# Minibinder candidates against a Bacteroidota URI-domain endonuclease

The target was a putative endonuclease containing a URI domain, from Bacteroidota.

Target sequence: MKNLLYFTDMFNEGWHTYYVYILTNQHKTVLYTGMTNNLAKRLYQHRENIREKSKTFVARYKCSHLLYYEEFTWVQEAIAREKEIKGWVRRKKLDLIKGSNPDLKFIEKLFRYQDV

Starting binder sequence: QNILSDEQTQQIFQKLISLEENGEMKAPKKIDEEFKEKFYAAARELFDDEEKVKAAFELFLKVIQ

Folding the sequences together gives this model.
Amino acid sequence: MKNLLYFTDMFNEGWHTYYVYILTNQHKTVLYTGMTNNLAKRLYQHRENIREKSKTFVARYKCSHLLYYEEFTWVQEAIAREKEIKGWVRRKKLDLIKGSNPDLKFIEKLFRYQDV
Amino acid sequence: QNILSDEQTQQIFQKLISLEENGEMKAPKKIDEEFKEKFYAAARELFDDEEKVKAAFELFLKVIQ
Repeated sequence: MKNLLYFTDMFNEGWHTYYVYILTNQHKTVLYTGMTNNLAKRLYQHRENIREKSKTFVARYKCSHLLYYEEFTWVQEAIAREKEIKGWVRRKKLDLIKGSNPDLKFIEKLFRYQDV
Repeated sequence: QNILSDEQTQQIFQKLISLEENGEMKAPKKIDEEFKEKFYAAARELFDDEEKVKAAFELFLKVIQ
């Protein structure tokens, strides 16, 4: 079954869906929390920033692997949730992730950018 | 020889992200003495053990390879 999220990205994602997500690097050394209205595009951007050796710490730490995401209809809920998760220690972030992804598998392949 | 705990590794990462977002620090393309001084200053706000400060920097260098 195709991931419905990438089919809606071109038309509706920016108006009605917001994502709070958690990335990690290959060896799972660090966890990065972000928010976006287009998760497929944001994951592509994170990968491109690493390839281009961007001047961000997220890129320098090579945080491009998706472990976790939550969807919101209202931007204020997503903003509040991102701030909450950013404030957590690593163990608490891992506890959240393991609730739905106990093996900490990289799941960015669920999201495609520029599907034609 | 893991001088830093996993939580302390996360702490320095989050500190660097916060400083970047505030415009107080930029991630470098090239590691030089100026960046090392800035990195050490940031790590010293988190750790009062100079061995931990040095270990945080060495781990950063290892990760970016």

Every structure and effect described here was computed, and none has been confirmed by experiment.

## 1. E7Q, Q10M, L16I and Q65S

In the binder's first helix, E7 hydrogen-bonded to the backbone of target R90 and R91, Q10 to that of target L31, and L16 lay against target F57 and Y61. The backbone of the C-terminal Q65 bonded to target K62.

Predicted binding was greatly reduced, so the starting design remained the parent, the base for further mutations. No reliable pose emerged. Methionine cannot replace glutamine's hydrogen bond, which may have contributed.

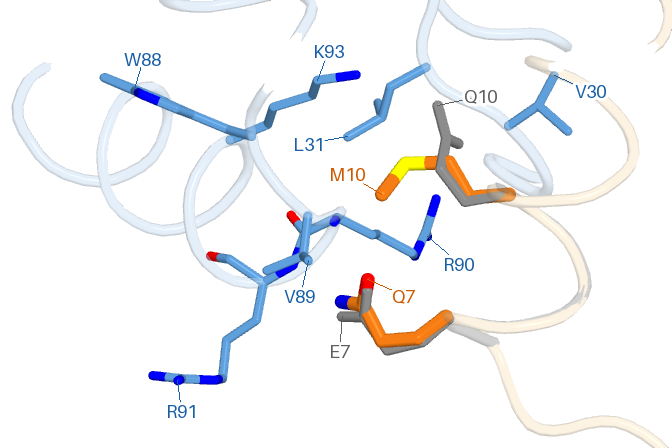
Q10M and E7Q overlaid on the parent's pose near target L31, R90 and R91, with old side chains gray, new ones orange and target residues blue. Throughout, dashed lines are the polar contacts of just the one model drawn; the text goes by what most predictions agree on, which may be fewer bonds.

## 2. Q10Y, K29Y, F60L and I64D

Binder Q10 rested on target L31 and R90, and the loop residue K29 on target K55. In the third helix, F60 met target F57, R60 and Y61, while I64 met target R60.

The calculation strongly disfavored this candidate, and it was dropped. Its placement was uncertain, but a smaller side chain at position 60 and a charged one at 64 could have weakened the third helix's nonpolar face.

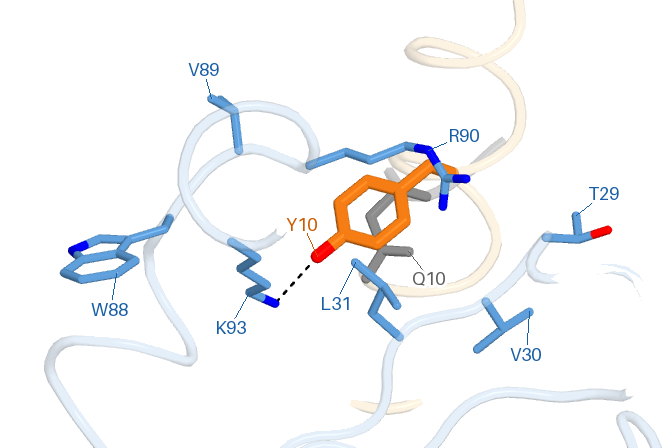
Q10Y near target V30, L31 and R90.

## 3. I17A, M25L, F60L and Q65N

I17 in the first helix touched target Y32 and F57. The binder's loop residue M25 and its F60 also reached target F57, and Q65 bonded through its backbone to target K62.

This candidate was expected to be a weaker binder, and the parent stayed. No dependable pose was available. Three mutations altered the binder's covering of target F57, which possibly left that ring less well buried.

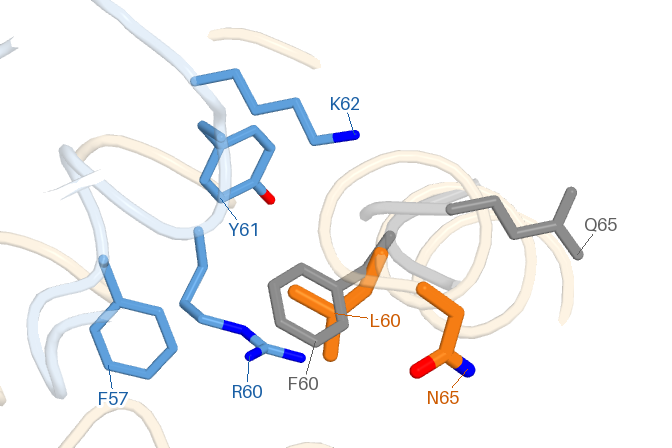
F60L and Q65N overlaid on the parent's pose beside target F57, R60, Y61 and K62.

## 4. E7D, S18D, K29E and K38E

Binder E7 bonded to the backbone of target R90 and R91, and K29 lay against target K55. S18 in the first helix and K38 in the second had no consistent target contact.

Predicted binding was greatly improved, and this candidate became the parent with all four mutations. Binder D7 kept the backbone bonds and added target V89, E29 stayed on target K55, D18 grazed target K86, and E38 made no lasting contact. Binder F13 gained a backbone bond to target Y61 while leaving target Y32 and C63.

The site is rich in lysine and arginine, so a more negative binder plausibly suited it, especially with lysine no longer facing target K55. No single mutation could be credited.

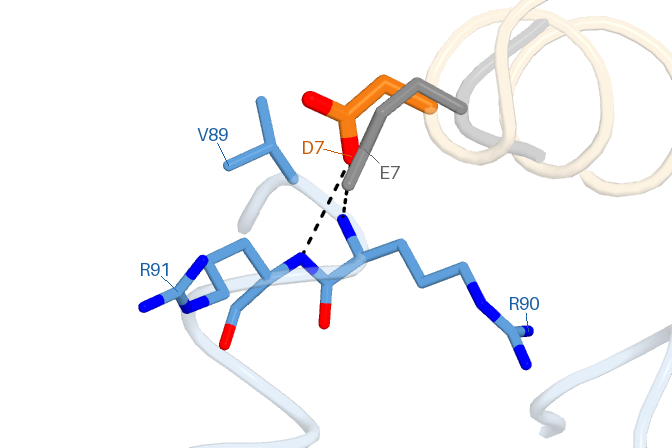
E7D beside target V89, R90 and R91.

## 5. F13V and L16A

Both residues sat in the first helix, F13 against target T29, V30 and Y61, and L16 against target F57.

The pair was predicted to be highly deleterious and was discarded. Binder V13 still reached target V30 and Y61 but lost target T29 and the backbone bond, while A16 still touched target F57. New contacts from binder Q14 to target Y32 and T33 did not compensate. The smaller side chains probably buried less of the hydrophobic patch.

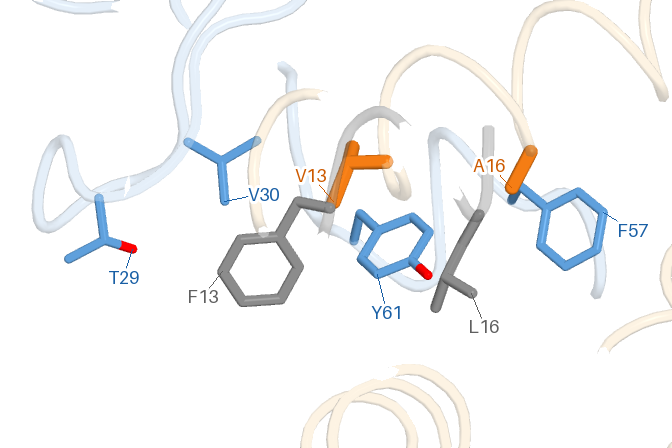
F13V and L16A with target T29, V30, F57 and Y61.

## 6. Q10H, Q14S, L16G and E20D

Along the first helix, Q10 bonded to the backbone of target L31, Q14 brushed target L31 and K86, and L16 met target F57. Binder E20 lay on target T56 and F57, hydrogen-bonding to the latter's backbone.

Predicted binding was sharply reduced, leaving the parent in place. The complex could not be modelled with confidence. Glycine removes packing and tends to destabilize helices, and the shorter aspartate may not have reached the target backbone.

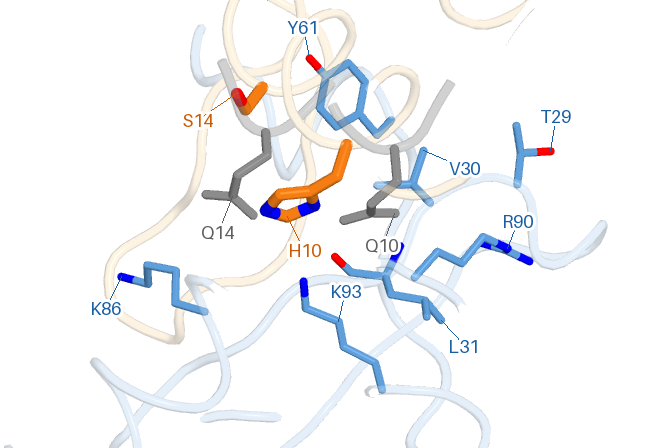
Q10H and Q14S overlaid on the parent's pose near target L31, K86 and R90.

## 7. D6V and F13Y

D6, early in the first helix, only skimmed target R90, whereas binder F13 nestled against target T29, V30 and Y61.

This candidate was strongly disfavored by the calculation and set aside, with no trustworthy pose. Tyrosine's hydroxyl may have fitted poorly in a largely nonpolar spot, although losing an acid near target R90 could also have mattered.

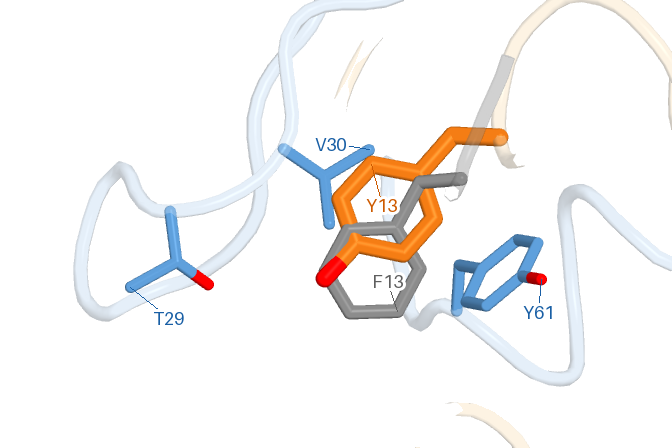
F13Y among target T29, V30 and Y61.

## 8. D6K, A27L, E29I and F35M

Binder D6 grazed target R90. In the binder's loop, A27 sat against target K55, T56 and F57, and E29 against target K55. F35 in the second helix touched target F57.

The set was predicted to be severely damaging and was not kept. The pose was unresolved. Two acids were lost and a lysine added opposite a basic surface, and leucine may have crowded the space that alanine filled.

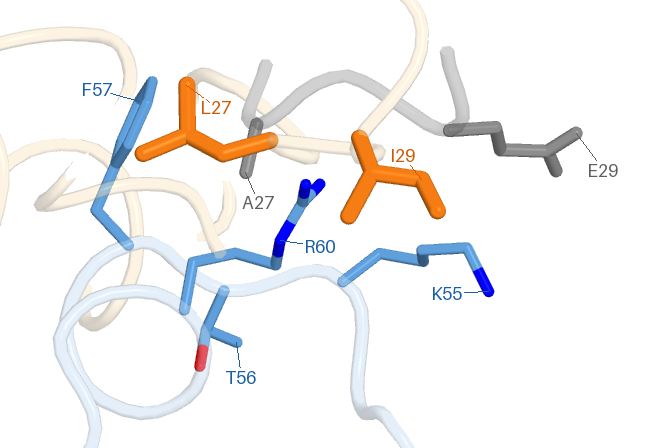
A27L and E29I overlaid on the parent's pose by target K55, T56 and F57.

## 9. D6Q, D7Y, Q14N and P28D

Binder D6 and Q14 made only glancing contacts, while D7 bonded to the backbone of target R90 and R91. The loop residue P28 touched target F57 and bonded through its backbone to target R60.

A much weaker binder was expected, so the parent was retained. No convincing pose formed. Replacing proline may have loosened the loop, and tyrosine was unlikely to reproduce the bonds of aspartate.

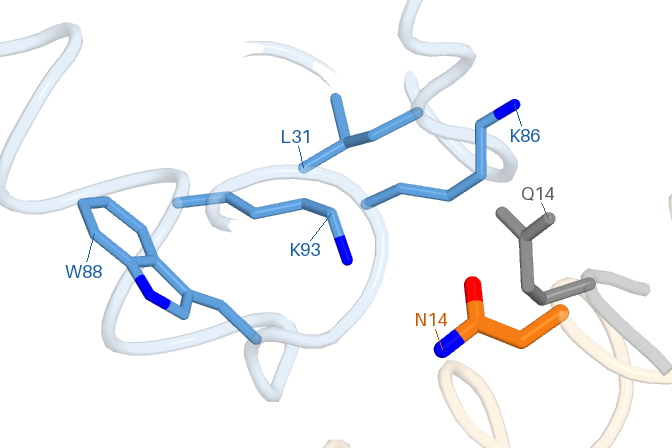
Q14N overlaid on the parent's pose near target L31, K86 and K93.

## 10. E29D and V63L

E29 in the binder's loop lay against target K55, and V63 in the third helix against target T29 and Y61.

The pair was predicted to be highly beneficial, and both mutations passed into the new parent. Binder D29 formed a salt bridge with target K55, and L63 kept valine's partners. Binder F13 gained target L31, Y32 and C63, though its backbone bond and the hydrogen bonds from binder D7 disappeared.

Leucine is larger and better suited to a helix than valine, so it may have helped seat the hydrophobic face. Its share could not be separated from that of aspartate.

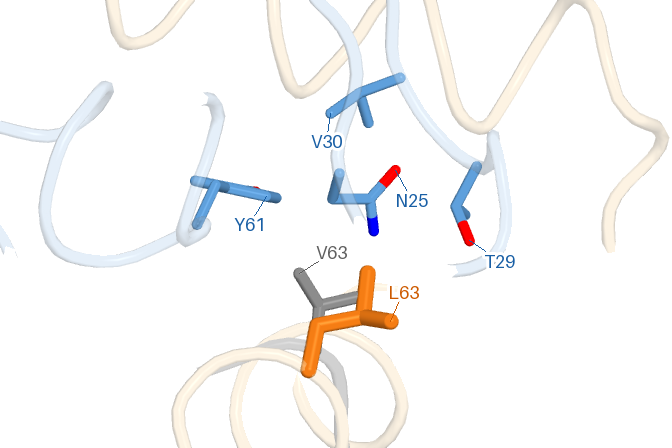
V63L beside target T29, V30 and Y61.

## 11. D7A and E20I

In the first helix, D7 now only brushed target R90 and R91, while E20 lay on target T56 and F57 and bonded to the latter's backbone.

Predicted binding was heavily reduced, and neither mutation was adopted. Without a reliable pose the cause was uncertain, but isoleucine cannot make glutamate's hydrogen bond, and both mutations removed negative charge.

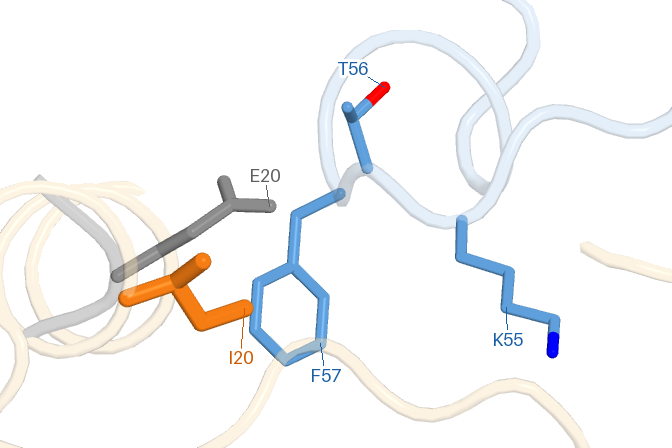
E20I overlaid on the parent's pose at target K55, T56 and F57.

## 12. T9A, L16I, M25F and A27V

In the first helix, T9 grazed target T29 and V30, and L16 met target F57 and Y61. The loop residues M25 and A27 both touched target F57, with A27 also against target K55 and T56.

The calculation heavily disfavored the combination, and the parent stood. The binder shifted: A9 and F25 had no stable contact, I16 lost target Y61, and V27 only skimmed the surface. Binder F13 also left target L31 and Y32. Bulkier loop residues and a β-branched isoleucine may have spoiled the close fit around target F57.

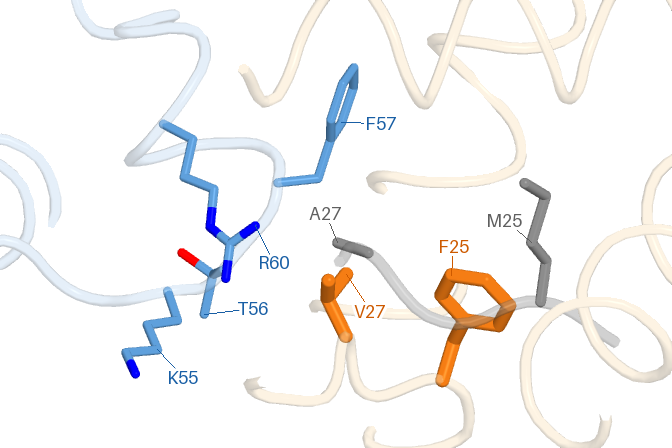
A27V and M25F near target K55, T56, F57 and R60.

## 13. F13A, Q14Y, I17V and I64V

Binder F13 touched target V30, L31, Y32, Y61 and C63, while Q14 brushed target L31 and K86. Binder I17 met target Y32, F57 and V58, and I64 met target R60.

This candidate was expected to bind far more weakly and was abandoned. Binder A13 kept only target V30 and Y61, V17 made marginal contact, and V64 stayed on target R60. Binder Y14 hydrogen-bonded to target T33 and rested on target K86, but these gains apparently could not offset the lost hydrophobic packing.

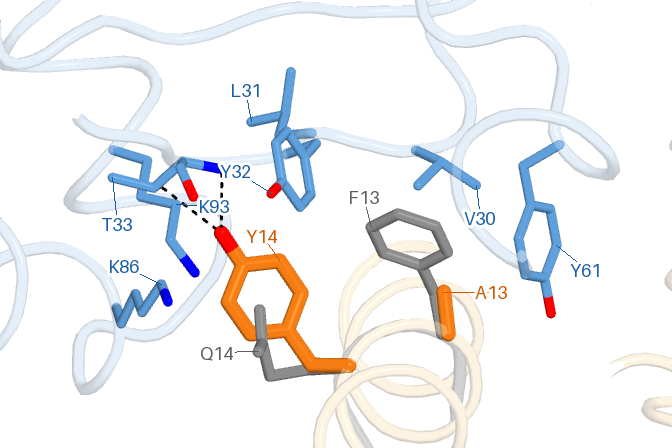
F13A and Q14Y with target V30, L31, Y32, T33, Y61 and K86.

## 14. F13Y, A27M, P28E and L63H

Binder F13 and L63 flanked target Y61 from the first and third helices. The loop residues A27 and P28 both lay on target F57.

The mutations were predicted to be very damaging and were left behind. No credible pose resulted. Polar groups around target Y61 and a bulkier, more flexible loop were both possible causes.

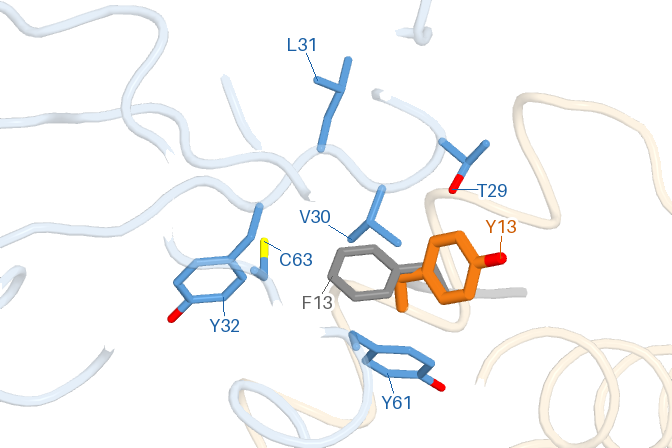
F13Y among target V30, L31, Y32, Y61 and C63.

## 15. Q10W, E20Y, F35L and L63F

Binder Q10 and E20 bonded to the backbone of target L31 and F57, respectively. F35 in the second helix touched target F57, and L63 in the third met target T29 and Y61.

Predicted binding was drastically reduced, and the parent carried on. The binder could not be placed reliably. Large rings may have crowded the interface while displacing the polar groups that bonded to the target backbone.

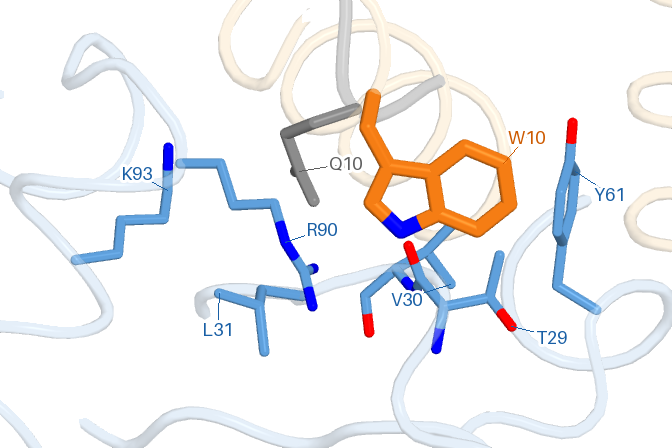
Q10W overlaid on the parent's pose near target V30, L31 and R90.

## 16. D7E and F60Y

D7 in the first helix skimmed target R90 and R91, and F60 in the third lay against target F57 and Y61.

The pair was predicted to be neutral and did not replace the parent. Binder E7 restored the bonds to the backbone of target R90 and R91, Y60 kept phenylalanine's partners, and binder L63 lost target T29. Either acid at position 7 and either ring at position 60 therefore seemed acceptable, unless opposing effects cancelled.

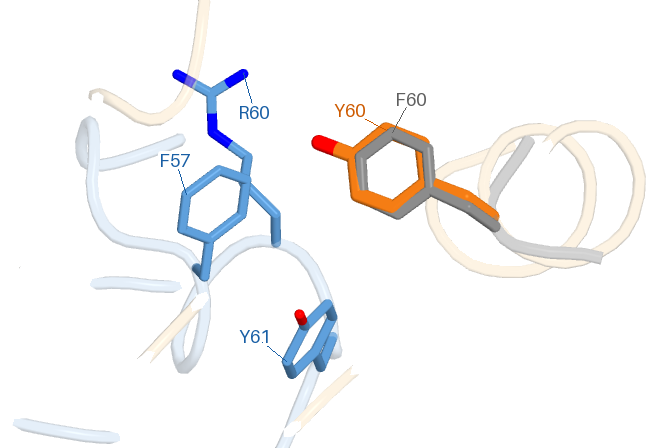
F60Y beside target F57, R60 and Y61.

## 17. D6E, L16Y, D29N and L63N

Binder D6 grazed target R90, L16 met target F57 and Y61, and D29 formed a salt bridge with target K55. Binder L63 touched target T29 and Y61.

The calculation strongly disfavored this candidate, which went no further and had no well-defined pose. A bulky tyrosine at position 16 and a polar asparagine at 63 may have disrupted the packing around target Y61.

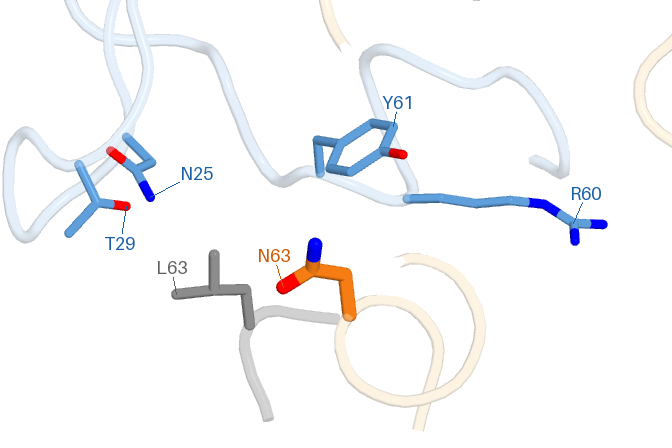
L63N near target N25, T29 and Y61.

## 18. T9A, Q10K, D29E and Q65A

Binder T9 brushed target T29 and V30, and Q10 bonded to the backbone of target L31. Binder D29 paired with target K55, and the backbone of Q65 bonded to target K62.

The set was predicted to be strongly deleterious and was rejected. Binder K10 lost glutamine's bond and placed a positive charge close to target R90, a likely source of repulsion. Binder A9 lost contact, E29 only grazed target K55 and R60, and A65 kept its backbone bond. Binder F13 also slipped off target L31, Y32 and C63.

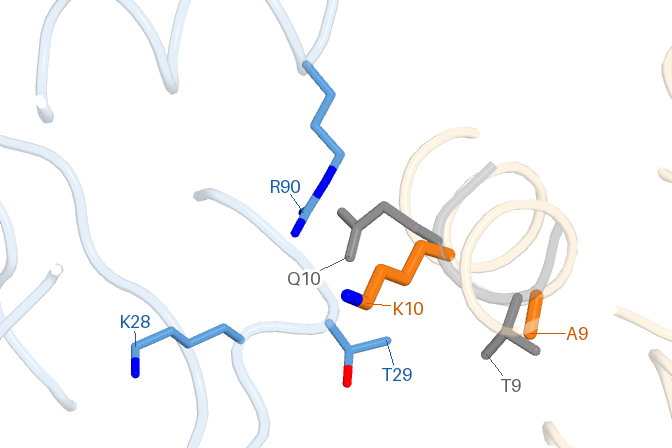
Q10K and T9A near target K28, T29 and R90, with the parent overlaid on the new pose.

## 19. D29N and I64T

The binder's loop residue D29 made a salt bridge with target K55, and I64 at the end of the third helix rested on target R60.

Predicted binding was essentially unchanged, and the parent was kept. Binder N29 stayed against target K55 without the salt bridge, while T64 touched target R60 and Y61. The salt bridge thus appeared dispensable, unless threonine made up for its loss.

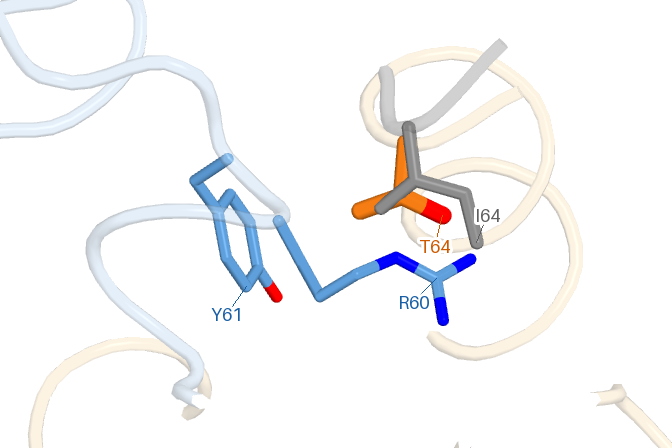
I64T beside target R60 and Y61.

## The final design and what the target wants

Candidate 10 was the best overall. It differed from the start by E7D, S18D, K29D, K38E and V63L, had a confidently modelled interface, and was expected to be a much stronger binder.

Final binder sequence: QNILSDDQTQQIFQKLIDLEENGEMKAPDKIDEEFKEEFYAAARELFDDEEKVKAAFELFLKLIQ

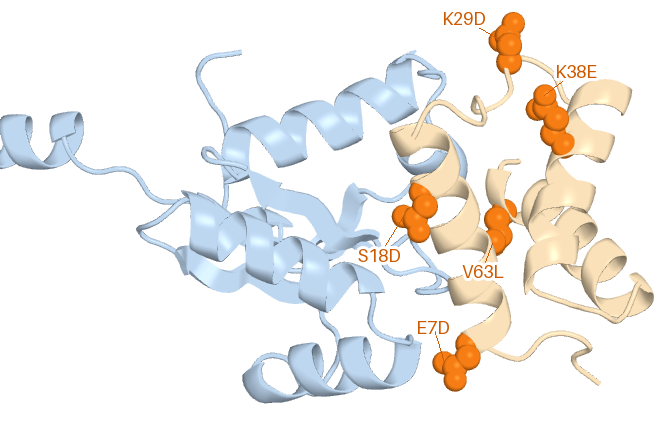
The final complex, with the target pale blue, the binder pale orange and side chains that differ from the start shown as orange spheres.

Every candidate combined mutations, so preferences at single positions were inferences. Above all, the predictions favored a close-fitting hydrophobic face around target F57 and Y61. On the binder this meant phenylalanine at 13, leucine at 16, isoleucine at 17, phenylalanine or tyrosine at 60, and leucine at 63. Binder M25, a small A27, a rigid P28 and F35 completed the cover over target F57.

Around that core, the predictions favored binder Q10 and E20, which hydrogen-bonded to the target backbone; every candidate replacing either was strongly disfavored. They also favored an acidic surface opposite the target's lysines and arginines, with aspartate or glutamate at binder position 7 and aspartate at 29, although asparagine at 29 was tolerated alongside threonine at 64. Binder E21 formed a salt bridge with target K86 but was never varied.

The calculations argued against shrinking the core side chains, putting polar groups at binder positions 13 or 63, enlarging A27, and bringing positive charge near target K55 or R90.